# Designing a minibinder for a CopY family transcriptional regulator

The target is a CopY family transcriptional regulator from Acidobacteriota.

Target sequence: MTTSNRQLTDLQQAIVDFIWKAGPSTAEQVRAGLAPKYELKDSTIRTLLRRLEDRDYLTHTVDGKVFVYRASVPPRSLAARSVQQIIERFWSGSAEQFLAGMVDEQVLTPAQIRKLAARVKNRK

Starting binder sequence: DSEEIKFLFLFLKFTLRHLKRQGLLSDEAFKSFTSELEDMMKKVEENEGEEDVEDKFYFGYSKLTDRLFKYVDENNQ

Folding the sequences together gives this model.
């Protein structure tokens, strides 16, 4: 089972992009903001927003009788998740293999690695 | 912050080189992904101090990574 196919379609990505840039948005605001590149029925946009919320890309609050959607994960957290996935998929889950490779390819010096490691400790 | 964004940039740049050396990226794909990553970093450097510049980088980073995963999946089944 491809349980973790969390990749977004182009349309789903466009919705997330819009809400991230515009901030909290109603379904109508998203539909209007995607036009004319994507011209969607109201029912279609509402279904996509619900699916994105079910997948934890969005959350909503209620403003009167209208749902207001917002990105549920800060952009920084999305980037951190990307790094984690890259290490898992392309570096055999081993940050050590990655760092050794960067030193071997002269992308980072051992001193730069020690400096970064010190910053991580200080962030705790 | 600036150090975190620099790390993310170098991390993905090195990953792209790794994937090319492993045969998972064509020369054309490698150049395309690398150019996009470099453009993202250039925007951060040119707009340092502007509101939401870092969030735009973080979001673009996630989008670029998702497209990279899609490319590898579609071309290496």
């Amino acid at each position: 089972m491809t349980t973790s196919n969390r990749q977004l379609t182009d349309l789903q990505q466009a919705i997330v992009d819009f809400i991230w840039k515009a901030g909290p948005s109603t379904a109508e605001q998203v539909r209007a903001g995607l036009a004319p590149k994507y011209e969607l029925k109201d029912s279609t946009i509402r279904t996509l927003l619900r699916r994105l919320e079910d997948r934890d890309y969005l959350t909503h609050t209620v403003d009167g009788k209208v749902f207001v959607y917002r990105a549920s994960v800060p952009p920084r957290s999305l980037a951190a998740r990307s790094v984690q996935q890259i290490i898992e998929r392309f570096w055999s889950g081993s940050a050590e293999q990655f760092l050794a490779g960067m030193v071997d390819e002269q992308v980072l010096t051992p001193a730069q690695i020690r400096k970064l490691a010190a910053r991580v400790k200080n962030r705790k | 912050d600036s150090e975190e964004i620099k790390f993310l940039f170098l991390f993905l740049k090195f990953t792209l080189r790794h994937l090319k050396r492993q045969g998972l990226l064509s020369d054309e794909a490698f150049k395309s992904f690398t150019s996009e990553l470099e453009d993202m970093m250039k925007k951060v450097e040119e707009n340092e101090g502007e509101e939401d510049v870092e969030d735009k980088f973080y979001f673009g980073y996630s989008k670029l990574t998702d497209r990279l995963f899609k490319y590898v999946d579609e071309n290496n089944q």

All structures and outcomes here are predicted by a model rather than measured, and real binding may differ.

## G60A

What happens when G60A adds a methyl group to the binder's third helix? Predicted affinity is about the same. Alanine generally suits a helix better than glycine, but neither residue makes a steady contact with the target here. The starting design remains the current lead.

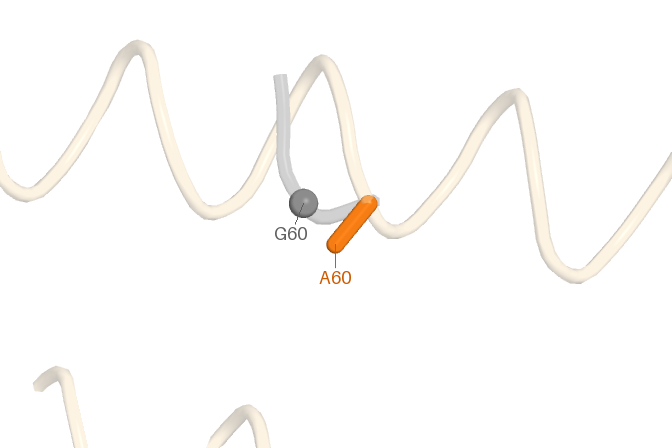
G60A has no target residue near enough to draw; close-ups show the old side chain in gray, the new one in orange and target residues in blue. Throughout, dashed lines are the polar contacts of just the one model drawn; the discussion ignores those that don't recur across predictions.

## T15S+R17M+F69L

How does T15S+R17M+F69L, spread over the first and third helices, compare? It scores about level with the current lead and is not kept. Binder S15 retains the hydrogen bond to target W91, but both it and L69 lose touch with target I86. Methionine cannot continue the salt bridge from binder R17 to target E105, and binder F7 leaves target L116. These contacts appear dispensable, at least in this combination.

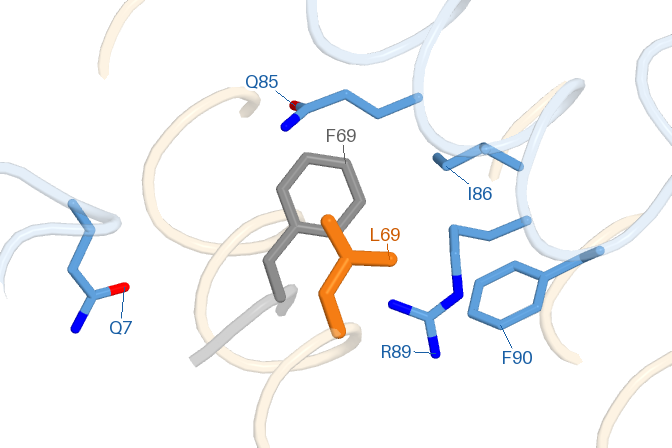
F69L is shown with target Q85, I86, R89 and F90.

## E4I

Does removing a charge early in the first helix, with E4I, make a difference? By the model, the variant is about as likely to bind, so the current lead stays. Binder E4 lies against target R76 and forms a salt bridge with it, whereas isoleucine only grazes target R76 and R123. That charge pair seems to contribute little on balance.

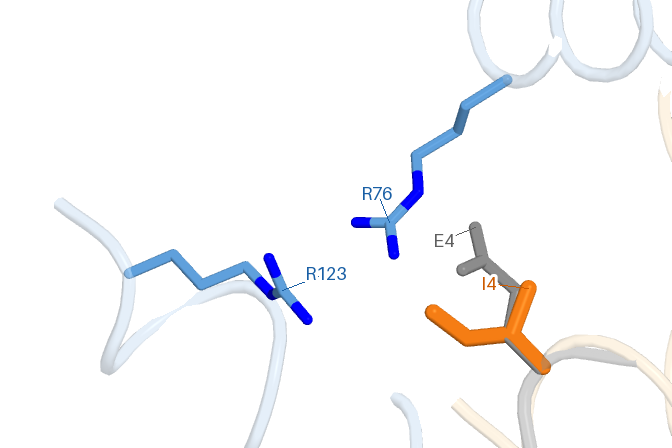
E4I appears beside target R76 and R123, with the old binder overlaid on the new pose.

## L10I+F69Y+K70L

What follows from L10I+F69Y+K70L in the first and third helices? Predicted affinity is far lower, and the variant is dropped. In the current lead, binder L10 touches target V107, binder F69 rests on target Q85, I86, R89 and F90, and binder K70 has no steady partner. The model cannot place the variant reliably, so there are no new contacts to compare. Tyrosine's hydroxyl may be awkward in a partly nonpolar site, but any of the substitutions could be responsible.

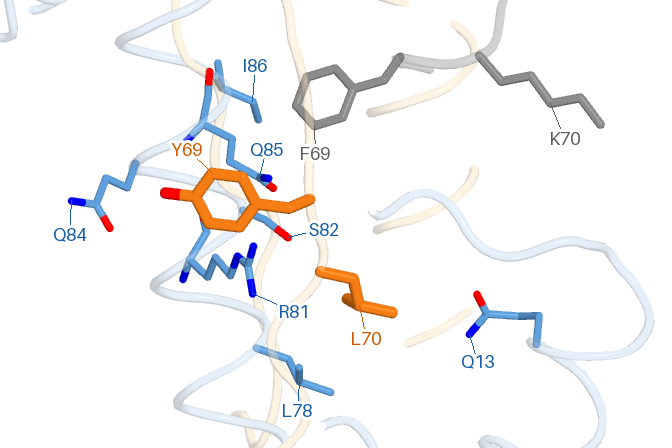
F69Y+K70L is overlaid on the earlier design's pose, with target residues including R81, S82, Q85 and I86.

## T65V

What if T65V trades a hydroxyl for a methyl in the third helix? The variant scores about the same and is not adopted. Valine has nearly the shape of threonine and meets the same target residues, S82 and I86, which suggests that the hydroxyl is optional. Binder H18 and L68 lose their contacts with target F90 at no evident net cost.

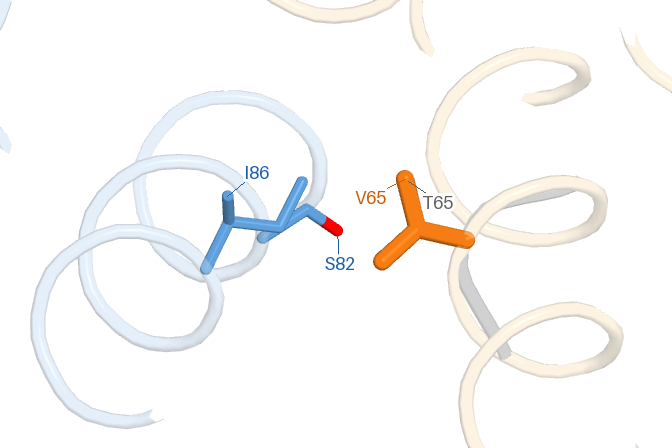
T65V is shown against target S82 and I86, with the old binder overlaid on the new pose.

## D55T+K56E+F59L

How does the early part of the third helix respond to D55T+K56E+F59L? Predicted affinity hardly moves, and the current lead stands. Binder T55 touches target P75 as the aspartate does, while position 59 exchanges target L78 for P75. The charge reversal at binder position 56 involves no steady contact before or after, which may be why it is tolerated.

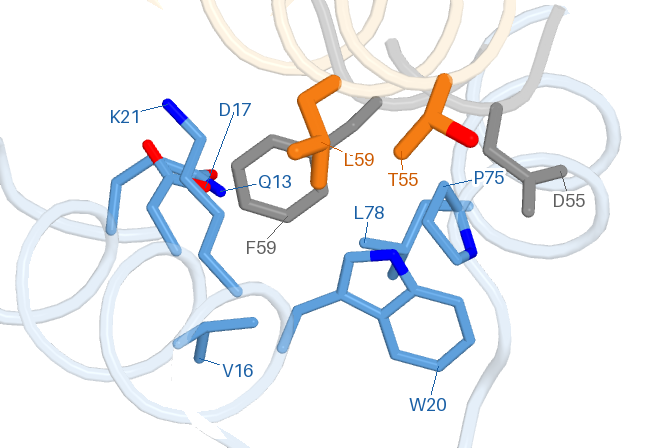
D55T+F59L is shown with target residues including W20, P75 and L78.

## K56R

And if K56R keeps the positive charge at that third-helix position? The variant is neither superior nor inferior by the score, so it is set aside. Arginine offers more hydrogen-bond donors than lysine, but neither side chain settles on a target partner.

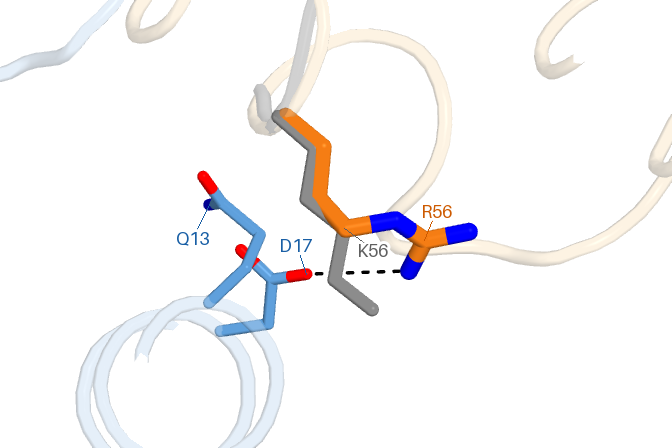
K56R appears near target Q13 and D17, with the old binder overlaid on the new pose.

## T15V+K31D+F69L

What comes of changing each helix with T15V+K31D+F69L? The model finds binding about equally likely, and nothing is carried forward. Binder V15 cannot hydrogen-bond to target W91 but makes nonpolar contact with it and with I86. Binder L69 again misses target I86, and position 31 stays out of the interface. Binder F11 gains target M102, while F7, H18 and L68 each lose a contact. Serine and valine have now both been tolerated at binder position 15, so small size may matter more there than polarity.

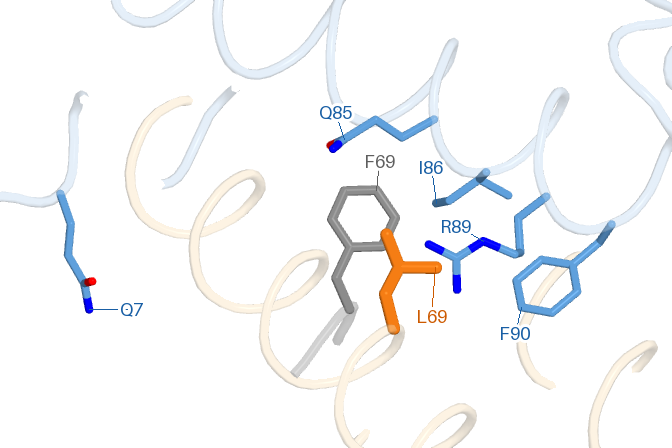
F69L is drawn among target Q85, I86, R89 and F90.

## F11Y+D55I+L68F

Where does F11Y+D55I+L68F, in the first and third helices, leave the design? It scores far below the current lead and is discarded. Binder F11 normally sits among target V83, I86, I87 and F98, while binder D55 and L68 touch target P75 and F90, respectively. The variant has no dependable predicted placement. Burying a hydroxyl in the oily pocket around F11 is a plausible cause, although crowding at position 68 or the change at 55 cannot be excluded.

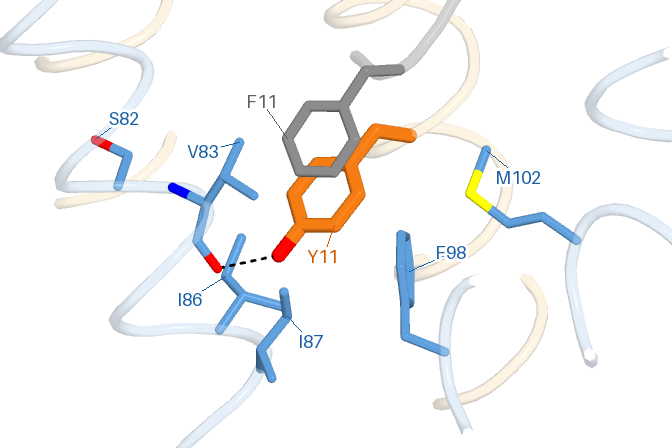
F11Y is shown with target S82, V83, I86, I87, F98 and M102.

## K63F

What does K63F do by putting an aromatic ring midway along the third helix? Predicted affinity is far higher, and this variant becomes the current lead. The lysine has no steady target contact, whereas phenylalanine nestles among target T9, Q12, Q13, V16, L52 and Y57. Valine, leucine and tyrosine offer nonpolar surface that a ring can cover without the cost of burying a charge.

Further contacts appear as well: binder D39 and D52 form salt bridges with target R6 and K21, respectively, and binder D55 hydrogen-bonds to target W20. The ring probably anchors the target's N-terminal region against the binder, widening the interface.

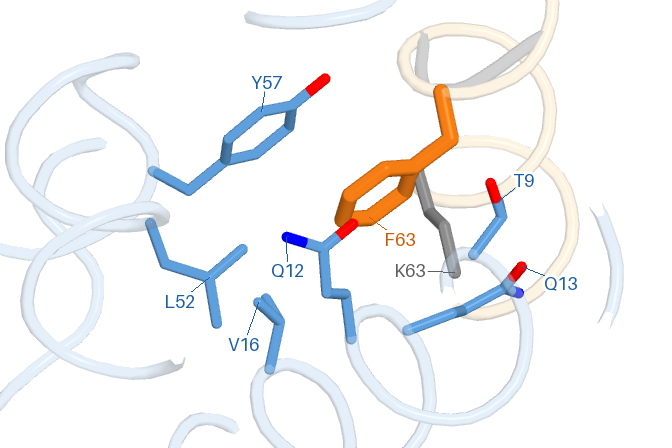
K63F is shown among target T9, Q12, Q13, V16, L52 and Y57, with the old binder overlaid on the new pose.

## F14P+S62D+R67S

With F63 in place, how does F14P+S62D+R67S fare in the first and third helices? By the model it is far less likely to bind, and it is not kept. Binder F14 spans target W91, F98, G101, M102, E105 and V107, while proline reaches only M102, E105 and V107. Binder D62 keeps the hydrogen bond to target Y57 and adds one to S82, but binder D66 loses its own bond to Y57. Binder S67 gives up target T9, and binder K56 and F59 let go of target Q13. Proline is a natural suspect, since it removes the ring and tends to disrupt helices, but its effect is not isolated.

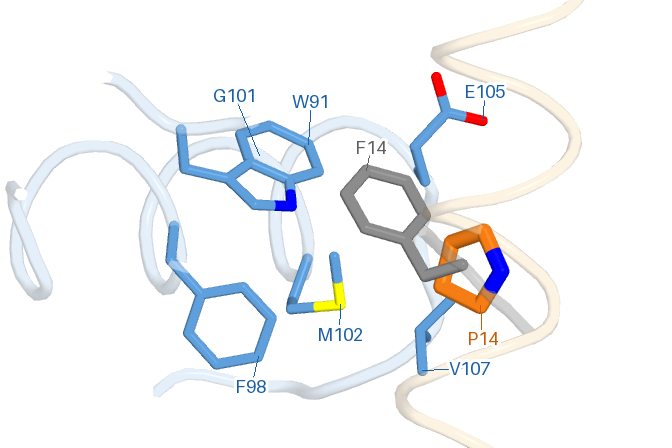
F14P is drawn with target W91, F98, G101, M102, E105 and V107.

## K56R+F59I+R67D

What is the effect of K56R+F59I+R67D, flanking F63 along the third helix? The variant is superior by the score and becomes the current lead, with all three substitutions carried forward.

Binder R56 stays against target D17, but loses the backbone hydrogen bond to target Q13 and lies near the like charge of target K21. Binder I59 keeps target Q13, V16, D17 and P75 while giving up W20 and L78. Binder D67 only brushes target T9, where arginine makes a hydrogen bond. The salt bridge to target R6 passes from binder D39 to E36. These changes are mostly losses and do not explain the gain.

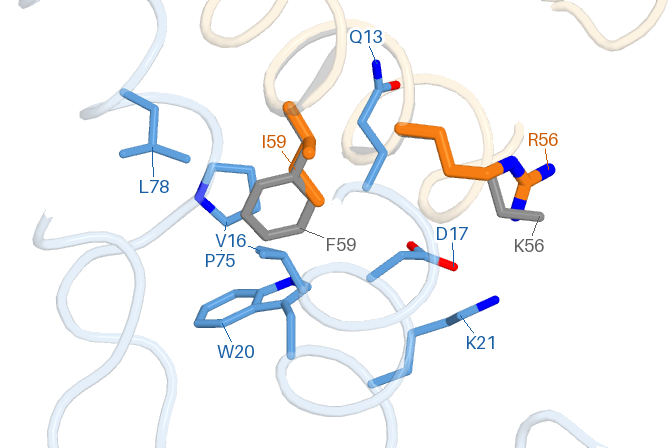
K56R+F59I is shown with target Q13, V16, D17, W20, K21, P75 and L78.

## D55Y+F69S+D73Q

How does D55Y+F69S+D73Q, toward both ends of the third helix, turn out? Predicted affinity is lower, so the current lead stays. Binder Y55 still touches target W20 and P75 but lacks the hydrogen bond to W20. Binder S69 retains only target R89, losing Q85, I86 and F90, and binder Q73 cannot keep the salt bridge to R89. Since leucine is tolerated at position 69 in earlier variants, the loss of nonpolar bulk there is a reasonable but unproven explanation.

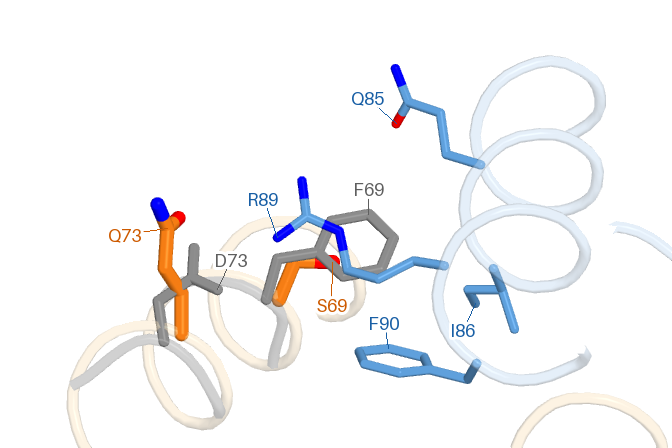
F69S+D73Q appears beside target Q85, I86, R89 and F90.

## D73H

What does D73H do alone, late in the third helix? It scores about level with the current lead and is not adopted. The salt bridge to target R89 disappears, and histidine finds no steady partner. This suggests that losing the same bridge is not the main problem in D55Y+F69S+D73Q.

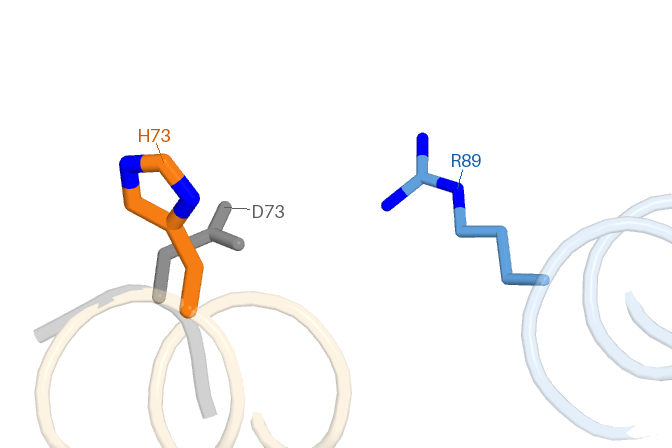
D73H is shown with target R89.

## F14L

What happens when F14L replaces a first-helix ring with a branched side chain? Predicted affinity is essentially unchanged, and the current lead keeps F14. Leucine loses target V107 but still covers W91, F98, G101, M102 and E105. Binder T15 also gains target F90, and binder T65 hydrogen-bonds to target S82. An aromatic ring thus seems unnecessary here, provided the residue is nonpolar, fairly large and comfortable in a helix, unlike proline.

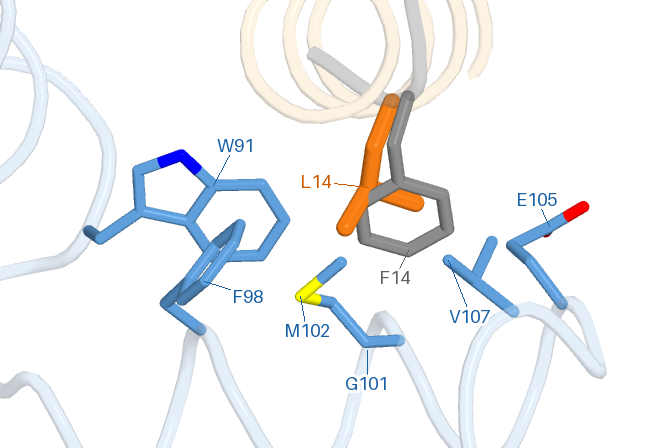
F14L is drawn among target W91, F98, G101, M102, E105 and V107.

## D55S

Does shortening a third-helix side chain with D55S alter the picture? By the model, binding is about as likely as before, and the current lead stands. Binder S55 stays on target P75 and hydrogen-bonds to target D17 in place of W20. Binder R56 gains target Q13 and is no longer close to target K21. These exchanges may offset one another, or the bond to W20 may simply matter little.

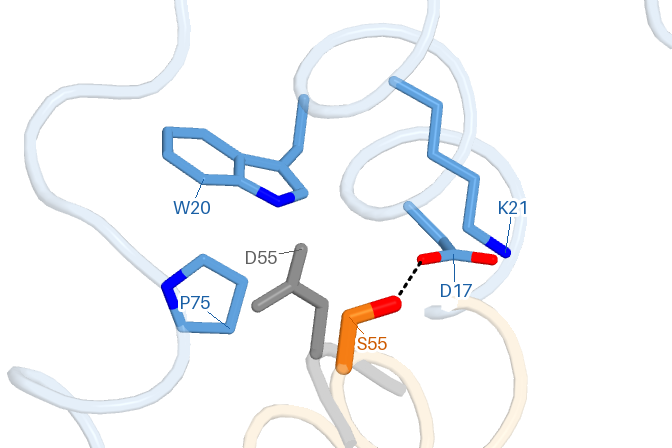
D55S is shown with target D17, W20, K21 and P75.

## L19V+R21N+I59F

What results when L19V+R21N+I59F alters the first helix and restores a ring in the third? The variant scores below the current lead and is dropped. Binder V19 keeps contact with target F90, but binder N21 loses the salt bridge to target E105. Binder F59 regains target W20 and L78 while losing Q13, and binder T15 and H18 now lean on target F90. Added contacts evidently do not guarantee higher predicted affinity. The lost bridge or a preference for isoleucine at 59 could account for the result, but neither is tested alone.

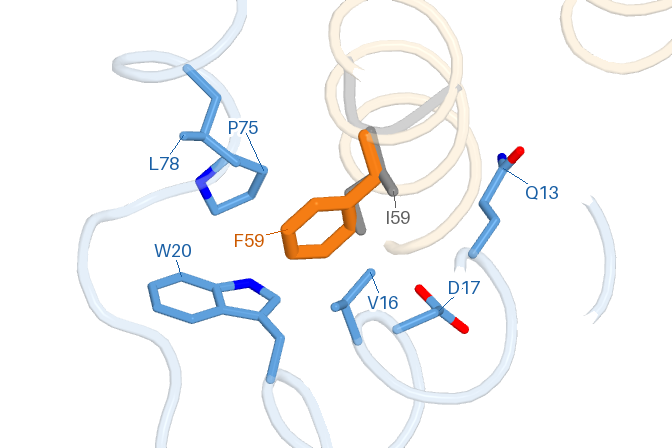
I59F appears with target Q13, V16, D17, W20, P75 and L78.

## F63K

What if F63K returns lysine to the middle of the third helix, now that its neighbors have changed? The variant is far inferior by the score and is rejected. The ring's contacts with target T9, Q12, Q13, V16, L52 and Y57 all vanish, and lysine makes no steady replacement. Binder E36, D52 and D55 also lose their respective links to target R6, K21 and W20. This single reversal supports the inference that F63 holds the wider interface together.

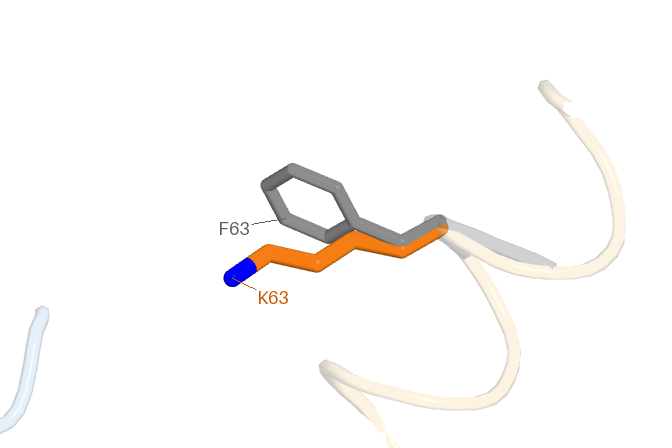
F63K is shown with the old binder overlaid on the new pose and no target residue near enough to draw.

## K56R+F59I+K63F+R67D

The best design overall carries K56R+F59I+K63F+R67D. Its predicted affinity is far higher than that of the starting design, and the model is confident in its interface.

Final binder sequence: DSEEIKFLFLFLKFTLRHLKRQGLLSDEAFKSFTSELEDMMKKVEENEGEEDVEDRFYIGYSFLTDDLFKYVDENNQ

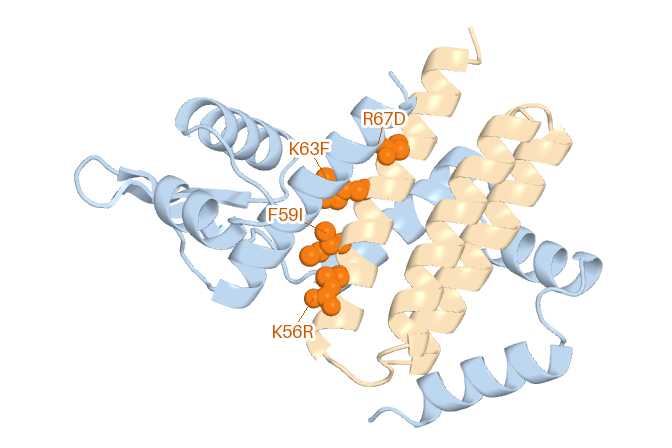
The final complex shows the target in pale blue and the binder in pale orange, with the side chains of K56R+F59I+K63F+R67D as orange spheres.

So what does this target want from a binder? Most clearly, the predictions favor a large nonpolar side chain, here phenylalanine, at binder position 63, facing target V16, L52 and Y57. Around it they favor R56, I59 and D67 as a set, with no individual credit established.

They also favor keeping the original nonpolar face: binder F11 against target V83, I86, I87 and F98, phenylalanine or leucine at 14 against target W91 and M102, and phenylalanine or leucine at 69 against target F90. Small residues, polar or not, serve at binder positions 15 and 65. The salt bridges from binder E4, R17 and D73 appear optional, while the one from R21 may matter.

Above all, the predictions argue against lysine at binder position 63. They also caution against proline at 14, tyrosine at 11, and tyrosine or serine at 69, although each of these warnings comes from a variant with several substitutions.